The target is a DUF6398 domain-containing protein from Planctomycetota, and the sequence used here may be a single domain of it. Its site is mostly an exposed loop rich in proline and valine, bordered by a few helical residues. The binder is a 123-residue nanobody (VHH). Nothing here is measured: all structures and outcomes are computed predictions.

Target sequence: MNATTPEFETDCRLHLDRFFAAHPDATMEKRAHKALRLLRASEKPIKGKAEGWAAGIVYAVGTYDRPPVGVPNVLNSEFEKLMGVSMGTARNRAAAVREFMTL

Starting nanobody: EVQLLESGGGEVQPGGSLRLSCAASGFTFSSYWMSWYRQAPGKQREWVSTISDDGTPYYAESVKGRFTISRDNAKNTLYLQMSSLRAEDTAVYYCAKLKDPDGSGYSEEYYYWGQGTLVTVKP

Modelled complex:
């Protein structure tokens, strides 16, 4: 599935909303939705599932200008369970997300 | 027991350079991500830079392009090459090691810390 489709954006948003329901943070949530809009606007062919990209977005906004060891106030094991991806996958997607952003 | 001993701090002029070292012992150095933090008088300790076990570097925005983190696994030593130093870089610099990979990664209770080395950039 192309990561720039409306279906991708809807699926990513659902994963972001689930994360922020479990871990409320209004500032990170706003940045995450901005990141999703920028990713969609890029129109680059991006492959992979929505949960991996949602995890990458949360990781990118959560570790911006911070130590890259994990998302604030979330144990790495809990993050992996909630997002359904490994920390390695999240970091890989976050690197790509940062290319589209001026965070 | 984990020990982290920083050195290389001192006084420099604006635009100057310093290289900090951190001698590490009590753990398998090559297997761990290592970090530098700093604390200016009256401020909270802030993250500066991190290097992964495979040597991938990460930097705070305020130091990106001016500081270079590196490691020498044969010497169990972490380095921070600082250049283009500014007055706002004045701080005590700390070497840090994460205690548990399943930590959130930014609470002081999740790190082993060195005693620090003072860097003073004259106004």
């Amino acid at each position: 599935m192309n990561a720039t489709t409306p279906e991708f954006e809807t699926d990513c948003r659902l994963h972001l909303d689930r994360f922020f329901a479990a871990h409320p943070d209004a500032t990170m949530e706003k940045r995450a939705h901005k990141a999703l809009r920028l990713l969609r606007a890029s129109e680059k062919p991006i492959k992979g599932k929505a949960e991996g990209w949602a995890a990458g977005i949360v990781y990118a906004v959560g570790t911006y200008d911070r130590p890259p060891v994990g998302v604030p106030n979330v144990l790495n094991s809990e993050f992996e369970k909630l997002m359904g991806v490994s920390m390695g996958t999240a970091r890989n997607r976050a690197a790509a997300v940062r290319e589209f952003m001026t965070l | 027991e984990v020990q982290l001993l920083e050195s290389g701090g001192g006084e420099v002029q604006p635009g100057g350079s310093l290289r900090l070292s951190c001698a590490a012992s009590g753990f398998t150095f090559s297997s761990y991500w290592m970090s530098w933090y700093r604390q200016a008088p009256g401020k909270q300790r802030e993250w500066v830079s991190t290097i992964s076990d495979d040597g991938t570097p990460y930097y705070a925005e305020s130091v990106k392009g001016r500081f270079t983190i590196s490691r020498d696994n044969a010497k169990n030593t972490l380095y921070l090459q600082m250049s283009s130093l500014r007055a706002e870089d004045t701080a005590v610099y700390y070497c840090a090691k994460l205690k548990d990979p399943d930590g959130s990664g930014y609470s002081e209770e999740y790190y082993y810390w060195g005693q620090g080395t003072l860097v003073t950039v004259k106004p």

Numbering is sequential along each chain and follows no antibody scheme. The target loop runs from Y64 to L75, with G62, N76, S77, R91 and R98 on nearby helices. In the starting model, binder framework residue W47 lies along target D65 to P68, and binder E61 meets target Y64 and D65. T50 and Y58 of CDR2 and W33 of CDR1 gather around target P68, with W33 also reaching target R91. In CDR3, P101 and D102 hydrogen-bond to the target's N76/S77 segment, while Y106 rests against target P72 and N73. Each mutant is built on the best design so far, called the parent sequence, and compared with it. All changes are in the binder.

As a result of D102P+Y111R, predicted affinity holds about level. Proline gives up the aspartate's hydrogen bonds to target N76 and S77 and only grazes R91, while R111 loses the tyrosine's faint contact with target P67 and V69. The pose shifts, and binder P101 also lets go of target N76. The contacts do not explain why these losses cost so little. The parent sequence stays.

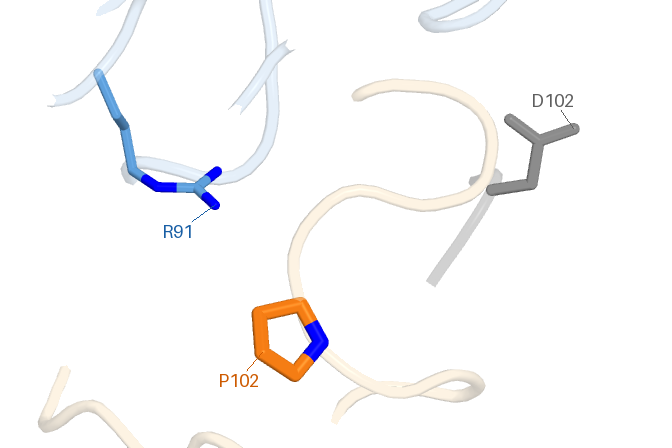
D102P near target R91, with the old binder laid onto the new pose and the old side chain gray, the new one orange and target residues blue. Dashes in these pictures mark polar contacts in a single prediction; the text follows the consensus of the predictions, so the two can differ.

Applied to the parent sequence, G103L+Y106H favors binding in the model. L103 brushes target V69, L75 and N76. H106 settles against target P67, leaving the tyrosine's contacts with P72 and N73, and binder D102 gains a backbone-to-backbone hydrogen bond with target N76. Replacing a flexible glycine may steady CDR3, though the two changes cannot be judged separately. Both are carried forward.

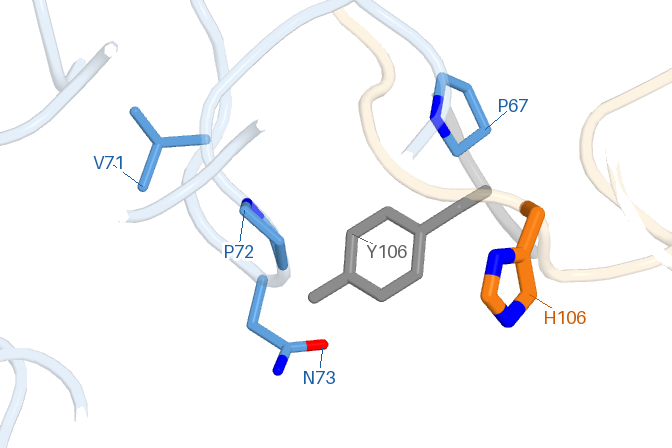
Y106H with target P67, V71, P72 and N73.

For the binder in complex with the target, L98V+D102G is predicted to reduce affinity. V98 loses the leucine's contact with target V69. G102 retains only a light touch on target N76 and S77, where the aspartate makes a network of hydrogen bonds. Losing that network is a likely cost, and the mutant is dropped.

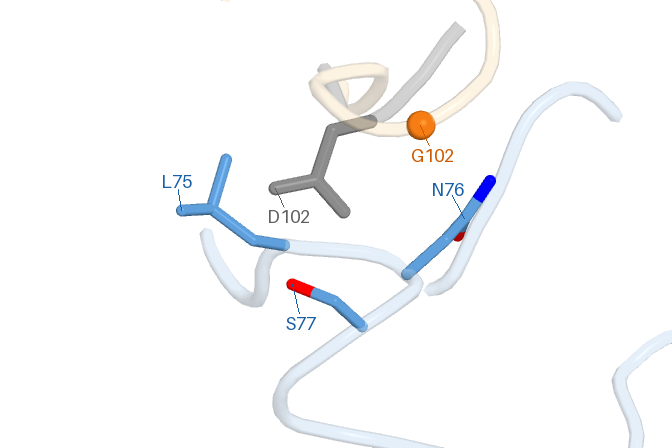
D102G beside target L75, N76 and S77.

With P101D+D102N+L103S, computed affinity is essentially unchanged. D101 keeps the bond to target N76, which comes from the binder's backbone and so need not depend on proline. N102 reproduces the aspartate's hydrogen bonds, suggesting that they do not require a charge. S103 still skims target L75 and N76. The parent sequence is retained.

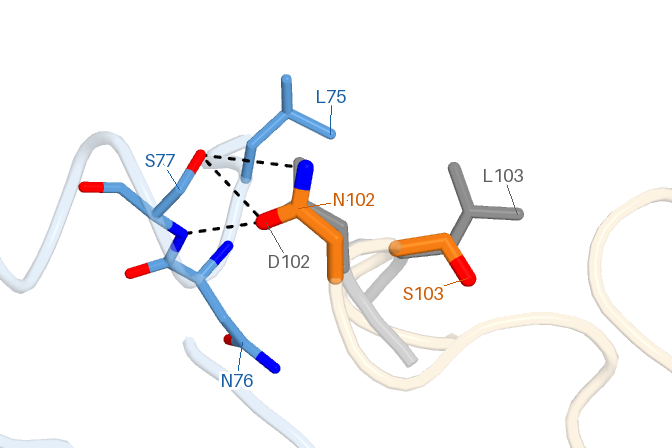
D102N and L103S with target L75, N76 and S77.

Introducing L98E+P101A+S104T strongly disfavors predicted binding. The mutant cannot be placed reliably on the target, so its contacts are unknown. In the parent sequence, L98 sits against target V69, and S104 fits against target G70 while bonding to the backbone of V71 and V74. A charge beside valine or a branched residue at that close fit could each be disruptive. None of the changes is kept.

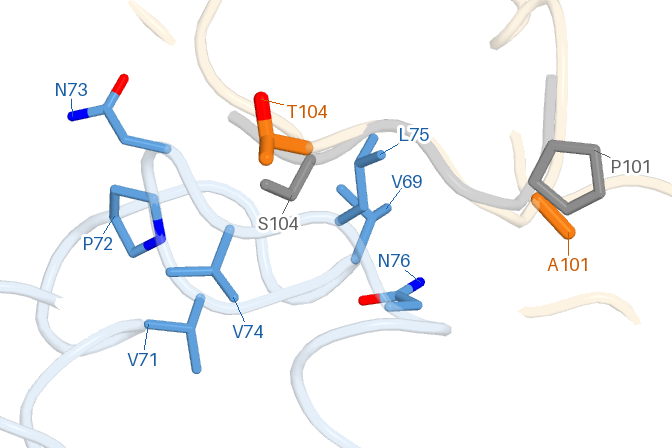
S104T and P101A with target V69 and V71 through N76.

The W33Y+D102R mutant is modelled as affinity-reducing. Y33 makes only glancing contact with target P68, V69 and R91, whereas tryptophan sits firmly against P68 and R91. R102 keeps a backbone bond to target N76 but loses the rest of the aspartate's network, probably being too long for it. A new bond from binder H106 to the backbone of target G70 does not compensate, and the parent sequence stands.

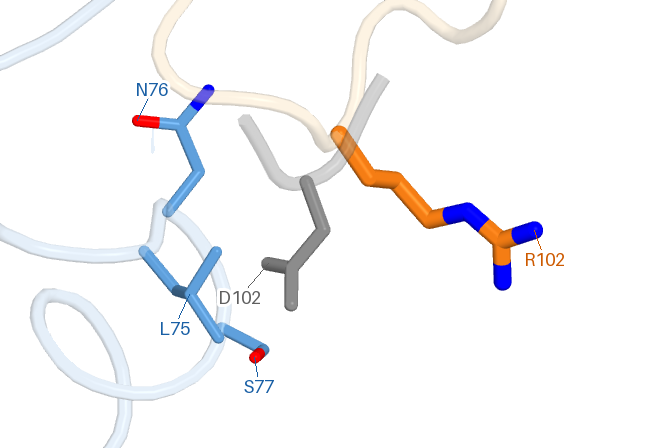
D102R next to target L75, N76 and S77.

As a result of W33Y+L98T+S104I, predicted affinity falls sharply. No dependable pose emerges. Isoleucine lacks the hydroxyl that binder S104 offers the target backbone, and the other changes alter residues that cover target P68, V69 and R91 in the parent sequence. Any of them could contribute, and all are discarded.

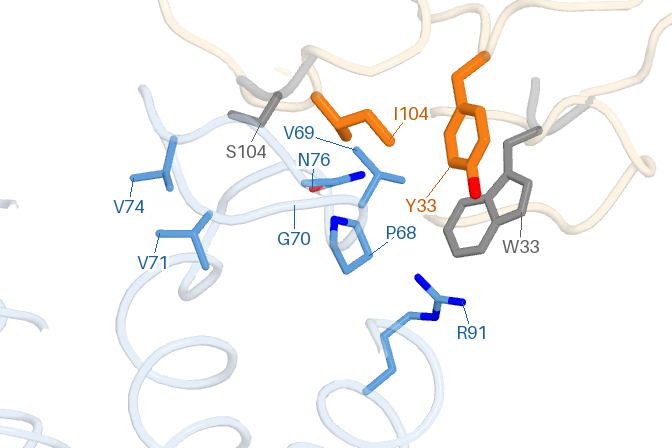
S104I and W33Y with target P68 through V71, V74, N76 and R91.

Applied to the parent sequence, Y58L+Y111S heavily disfavors binding in the model. The complex is again too uncertain to read. The changes remove one aromatic ring from target P68 and another from the fringe of P67 and V69. Aromatic faces pair well with proline rings, which may be what is missed. Both tyrosines stay.

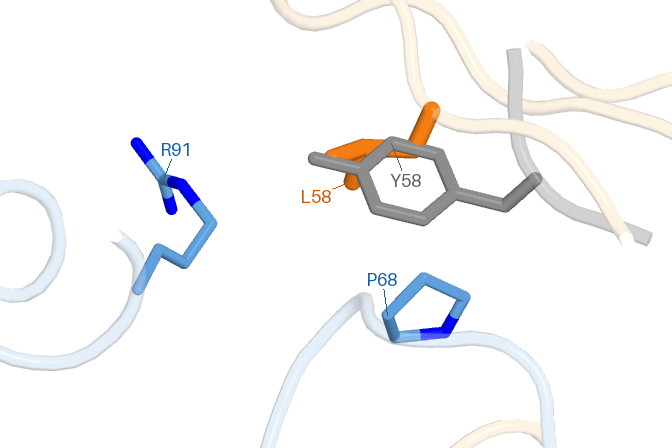
Y58L near target P68 and R91.

In the complex, P101D+L103G is predicted to reduce affinity greatly. D101 has no stable contact and G103 only skims target L75 and N76. Binder D102 also loses its packing against L75 and its backbone-to-backbone bond with N76. Since P101D is tolerated alongside D102N+L103S, a loop loosened by glycine is the likelier cause, although adjacent aspartates at 101 and 102 may also repel. The mutant is set aside.

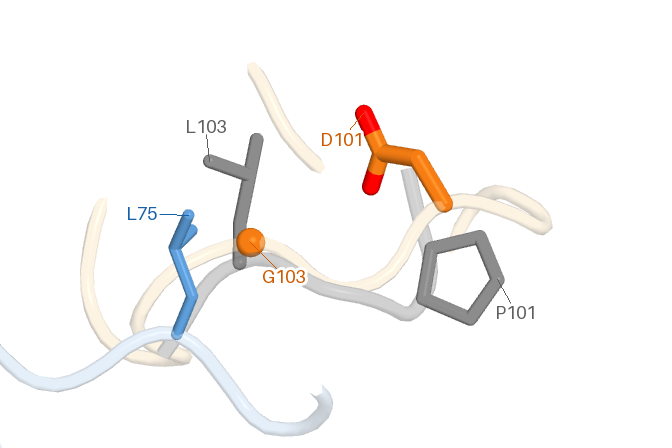
L103G and P101D with target L75.

With W33F+D102N+Y110Q, computed affinity increases. F33 trades target P68 for V69 and keeps R91. N102 preserves the hydrogen bonds to target N76 and S77, and position 110 has no lasting contact before or after. New hydrogen bonds appear from the binder's L103 backbone to target N76, between the backbones of binder S104 and target G70, and from binder H106 to the target's P67 backbone. CDR3 seems better seated, though no single change can take the credit. This mutant becomes the parent sequence.

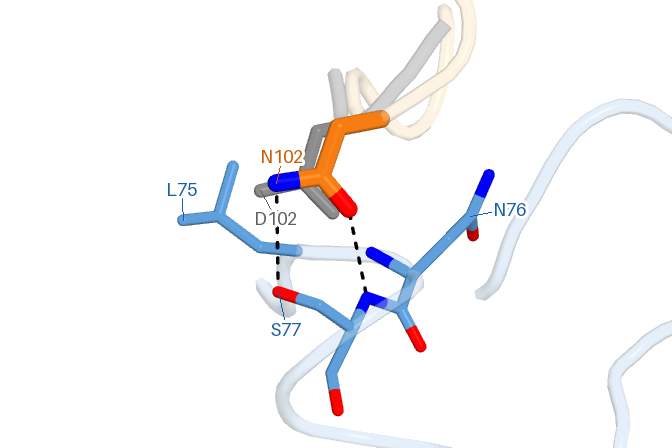
D102N with target L75, N76 and S77.

Introducing N102S+H106I strongly disfavors predicted binding. S102 holds target N76 through its own backbone but loses L75 and S77. In the parent sequence, H106 lies against target R66, P67 and P72 and bonds to the backbone of P67 and G70. Isoleucine, with no polar side-chain atoms, keeps only P72. Both losses probably matter, and neither change is kept.

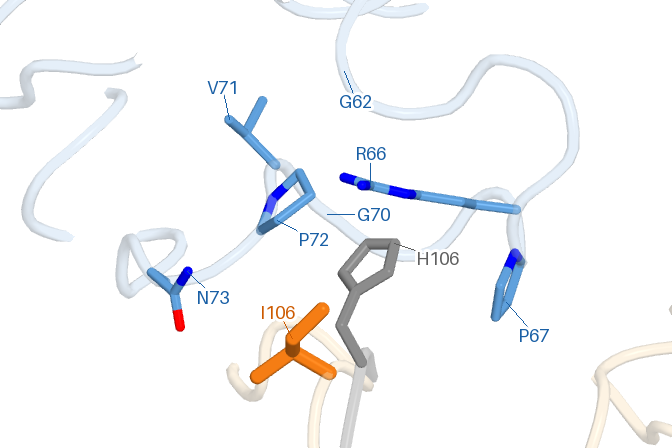
H106I among target G62, R66, P67 and G70 through N73.

The P101L+L103I+H106M mutant is modelled as affinity-reducing. L101 keeps its backbone bond to target N76, but I103 loses its own. M106 retains only target P72, as methionine cannot supply the histidine's hydrogen bonds. Binder S104 exchanges its backbone bond with target G70 for a bond to the N73 backbone, apparently too little to offset the losses. The parent sequence is unchanged.

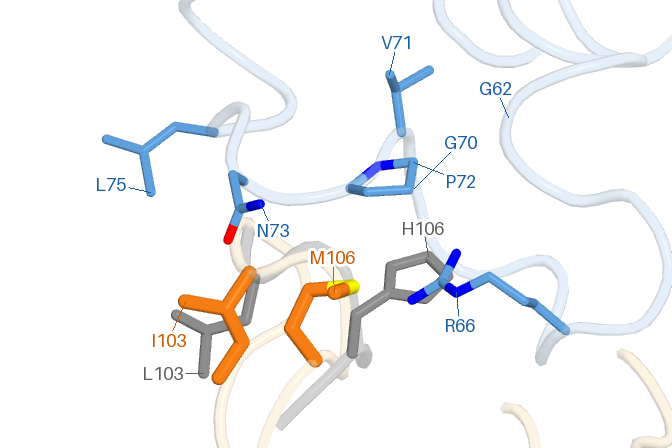
H106M and L103I with target G62, R66, G70 through N73 and L75.

As a result of F33V+Y58W+H106L, predicted affinity drops steeply. V33 loses target R91 and hardly reaches V69. L106 keeps only target P72, and the backbone bond between binder S104 and target G70 disappears. W58 stays on target P68 and adds R98, but any benefit from the larger ring appears to be outweighed. The mutant is dropped.

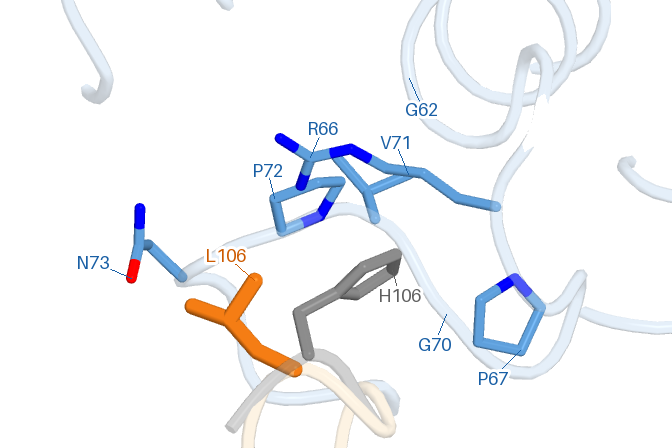
H106L among target G62, R66, P67 and G70 through N73.

Applied to the parent sequence, Y58P+L98W+Y111T greatly disfavors binding in the model. There is no trustworthy pose to inspect. Proline removes the ring facing target P68 and may distort the binder's strand, while tryptophan may be too bulky beside target V69. Threonine replaces another ring at the edge of the site. Nothing is carried forward.

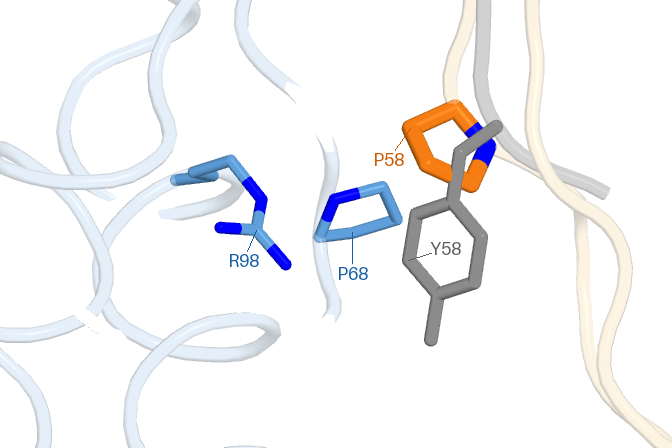
Y58P near target P68 and R98, with the mutant laid onto the earlier design's pose.

For the binder in complex with the target, P101I+S104M+Y111F is predicted to be strongly affinity-reducing. M104 lies against target N73 and V74 in place of G70, I101 no longer bonds to target N76, and F111 makes no lasting contact. Binder N102 and H106 also lose their bonds to the backbone of target N76 and P67, respectively. A larger residue at 104 may push CDR3 out of place, though it is not tested alone. The parent sequence stays.

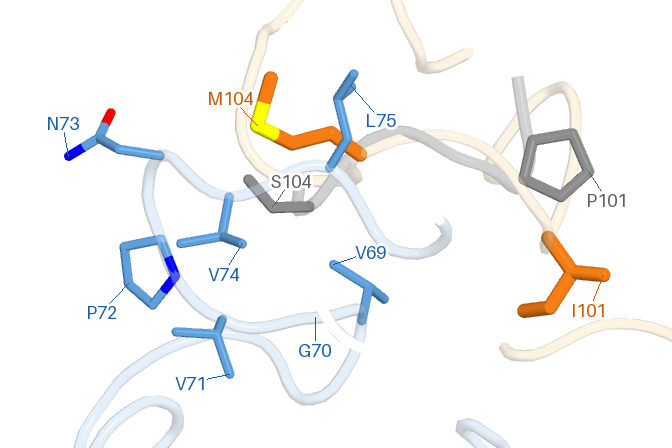
S104M and P101I along target V69 through L75.

With F33W+N102D+H106Y, which restores three starting residues, computed affinity decreases. W33 covers target P68 as well as V69 and R91, and D102 keeps the asparagine's hydrogen bonds. Y106 contacts target R66, P72 and N73 but lacks the histidine's bonds to P67 and G70, and binder E61 slips off target Y64. The missing hydrogen bonds are a plausible cause. The reversions are not adopted.

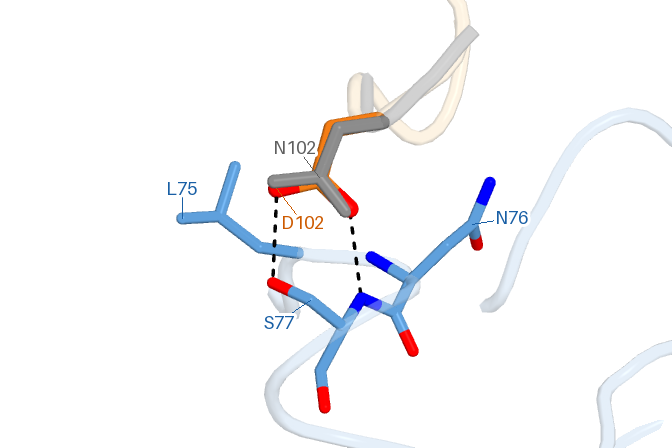
N102D beside target L75, N76 and S77.

Introducing F33H+S104T strongly disfavors predicted binding. The more polar H33 keeps target V69 but loses R91. T104 touches target G70 and V71 without the backbone bond to G70, and binder H106 loses its bond to target P67. Even one extra methyl group at 104 may crowd the loop, although the change at 33 could share the blame. Both are discarded.

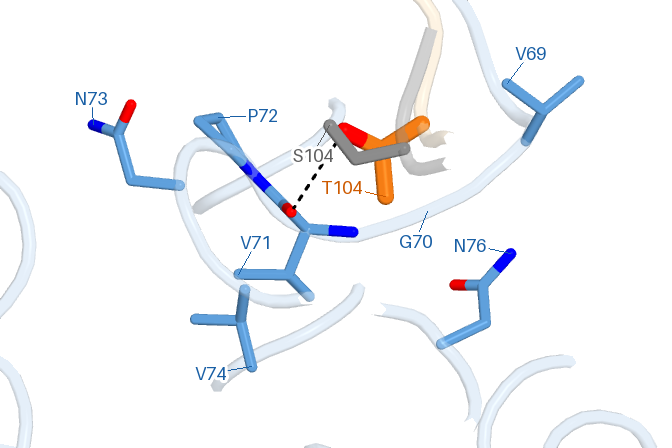
S104T with target V69 through V74 and N76.

The L98V+P101D mutant is modelled as affinity-enhancing. V98 still rests on target V69 and D101 keeps the backbone bond to target N76, so the contacts do not explain the gain. Each change appears earlier in a losing mutant, paired with a glycine at 102 or 103, which suggests that their effect depends on the rest of CDR3. Both are carried forward.

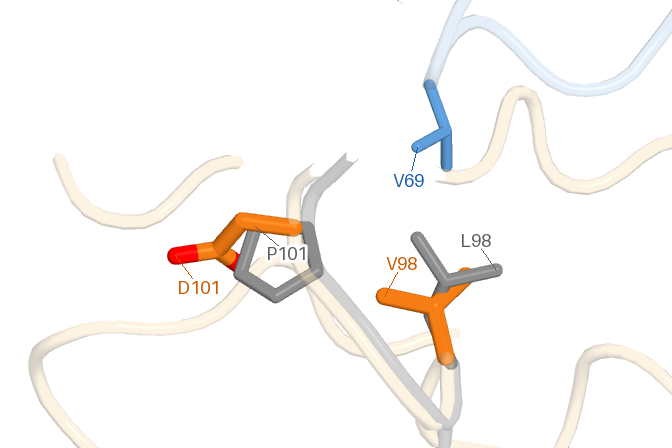
L98V and P101D with target V69.

This mutant is the best design overall, differing from the start by W33F+L98V+P101D+D102N+G103L+Y106H+Y110Q. It is predicted to bind far better than the starting nanobody, and its interface is modelled with confidence.

Final sequence: EVQLLESGGGEVQPGGSLRLSCAASGFTFSSYFMSWYRQAPGKQREWVSTISDDGTPYYAESVKGRFTISRDNAKNTLYLQMSSLRAEDTAVYYCAKVKDDNLSGHSEEQYYWGQGTLVTVKP

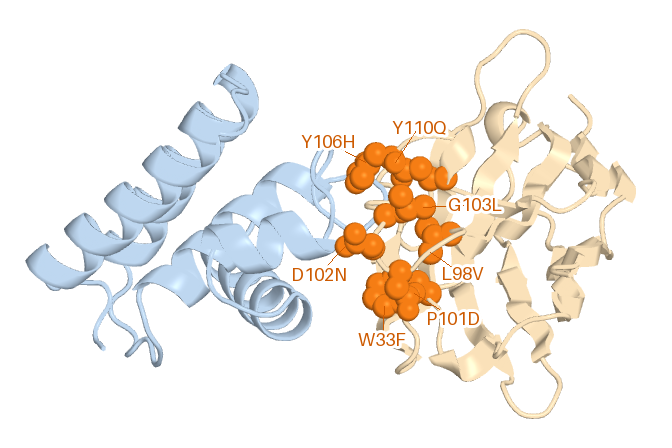
The whole final complex, with the target pale blue, the binder pale orange and side chains that differ from the start as orange spheres.

The predictions favor a binder that covers the target's P67, P68 and V69 with aromatic and aliphatic side chains while CDR3 hydrogen-bonds to exposed target backbone. Because every mutant combines changes, preferences at single positions are inferences. On the binder, they point to a hydrophobic aromatic at 33, with phenylalanine spanning target V69 and R91, to tyrosine at 58 against target P68, and to valine or leucine at 98 against target V69. Binder W47, T50 and E61 complete this face but are never varied.

In CDR3, the models favor asparagine or aspartate at 102, short polar side chains that engage target N76 and S77. They also favor a small serine at 104 against target G70, and histidine at 106, whose ring both packs and bonds to the target's P67 and G70 backbone. Positions 101 and 103 bond to target N76 through their own backbone, with aspartate and leucine in the best design. Predicted losses accompany glycine at 102 or 103, serine or arginine at 102, larger residues at 104, aliphatic residues at 106, small or more polar residues at 33, polar or bulky residues at 98, and removal of the aromatic ring at 58.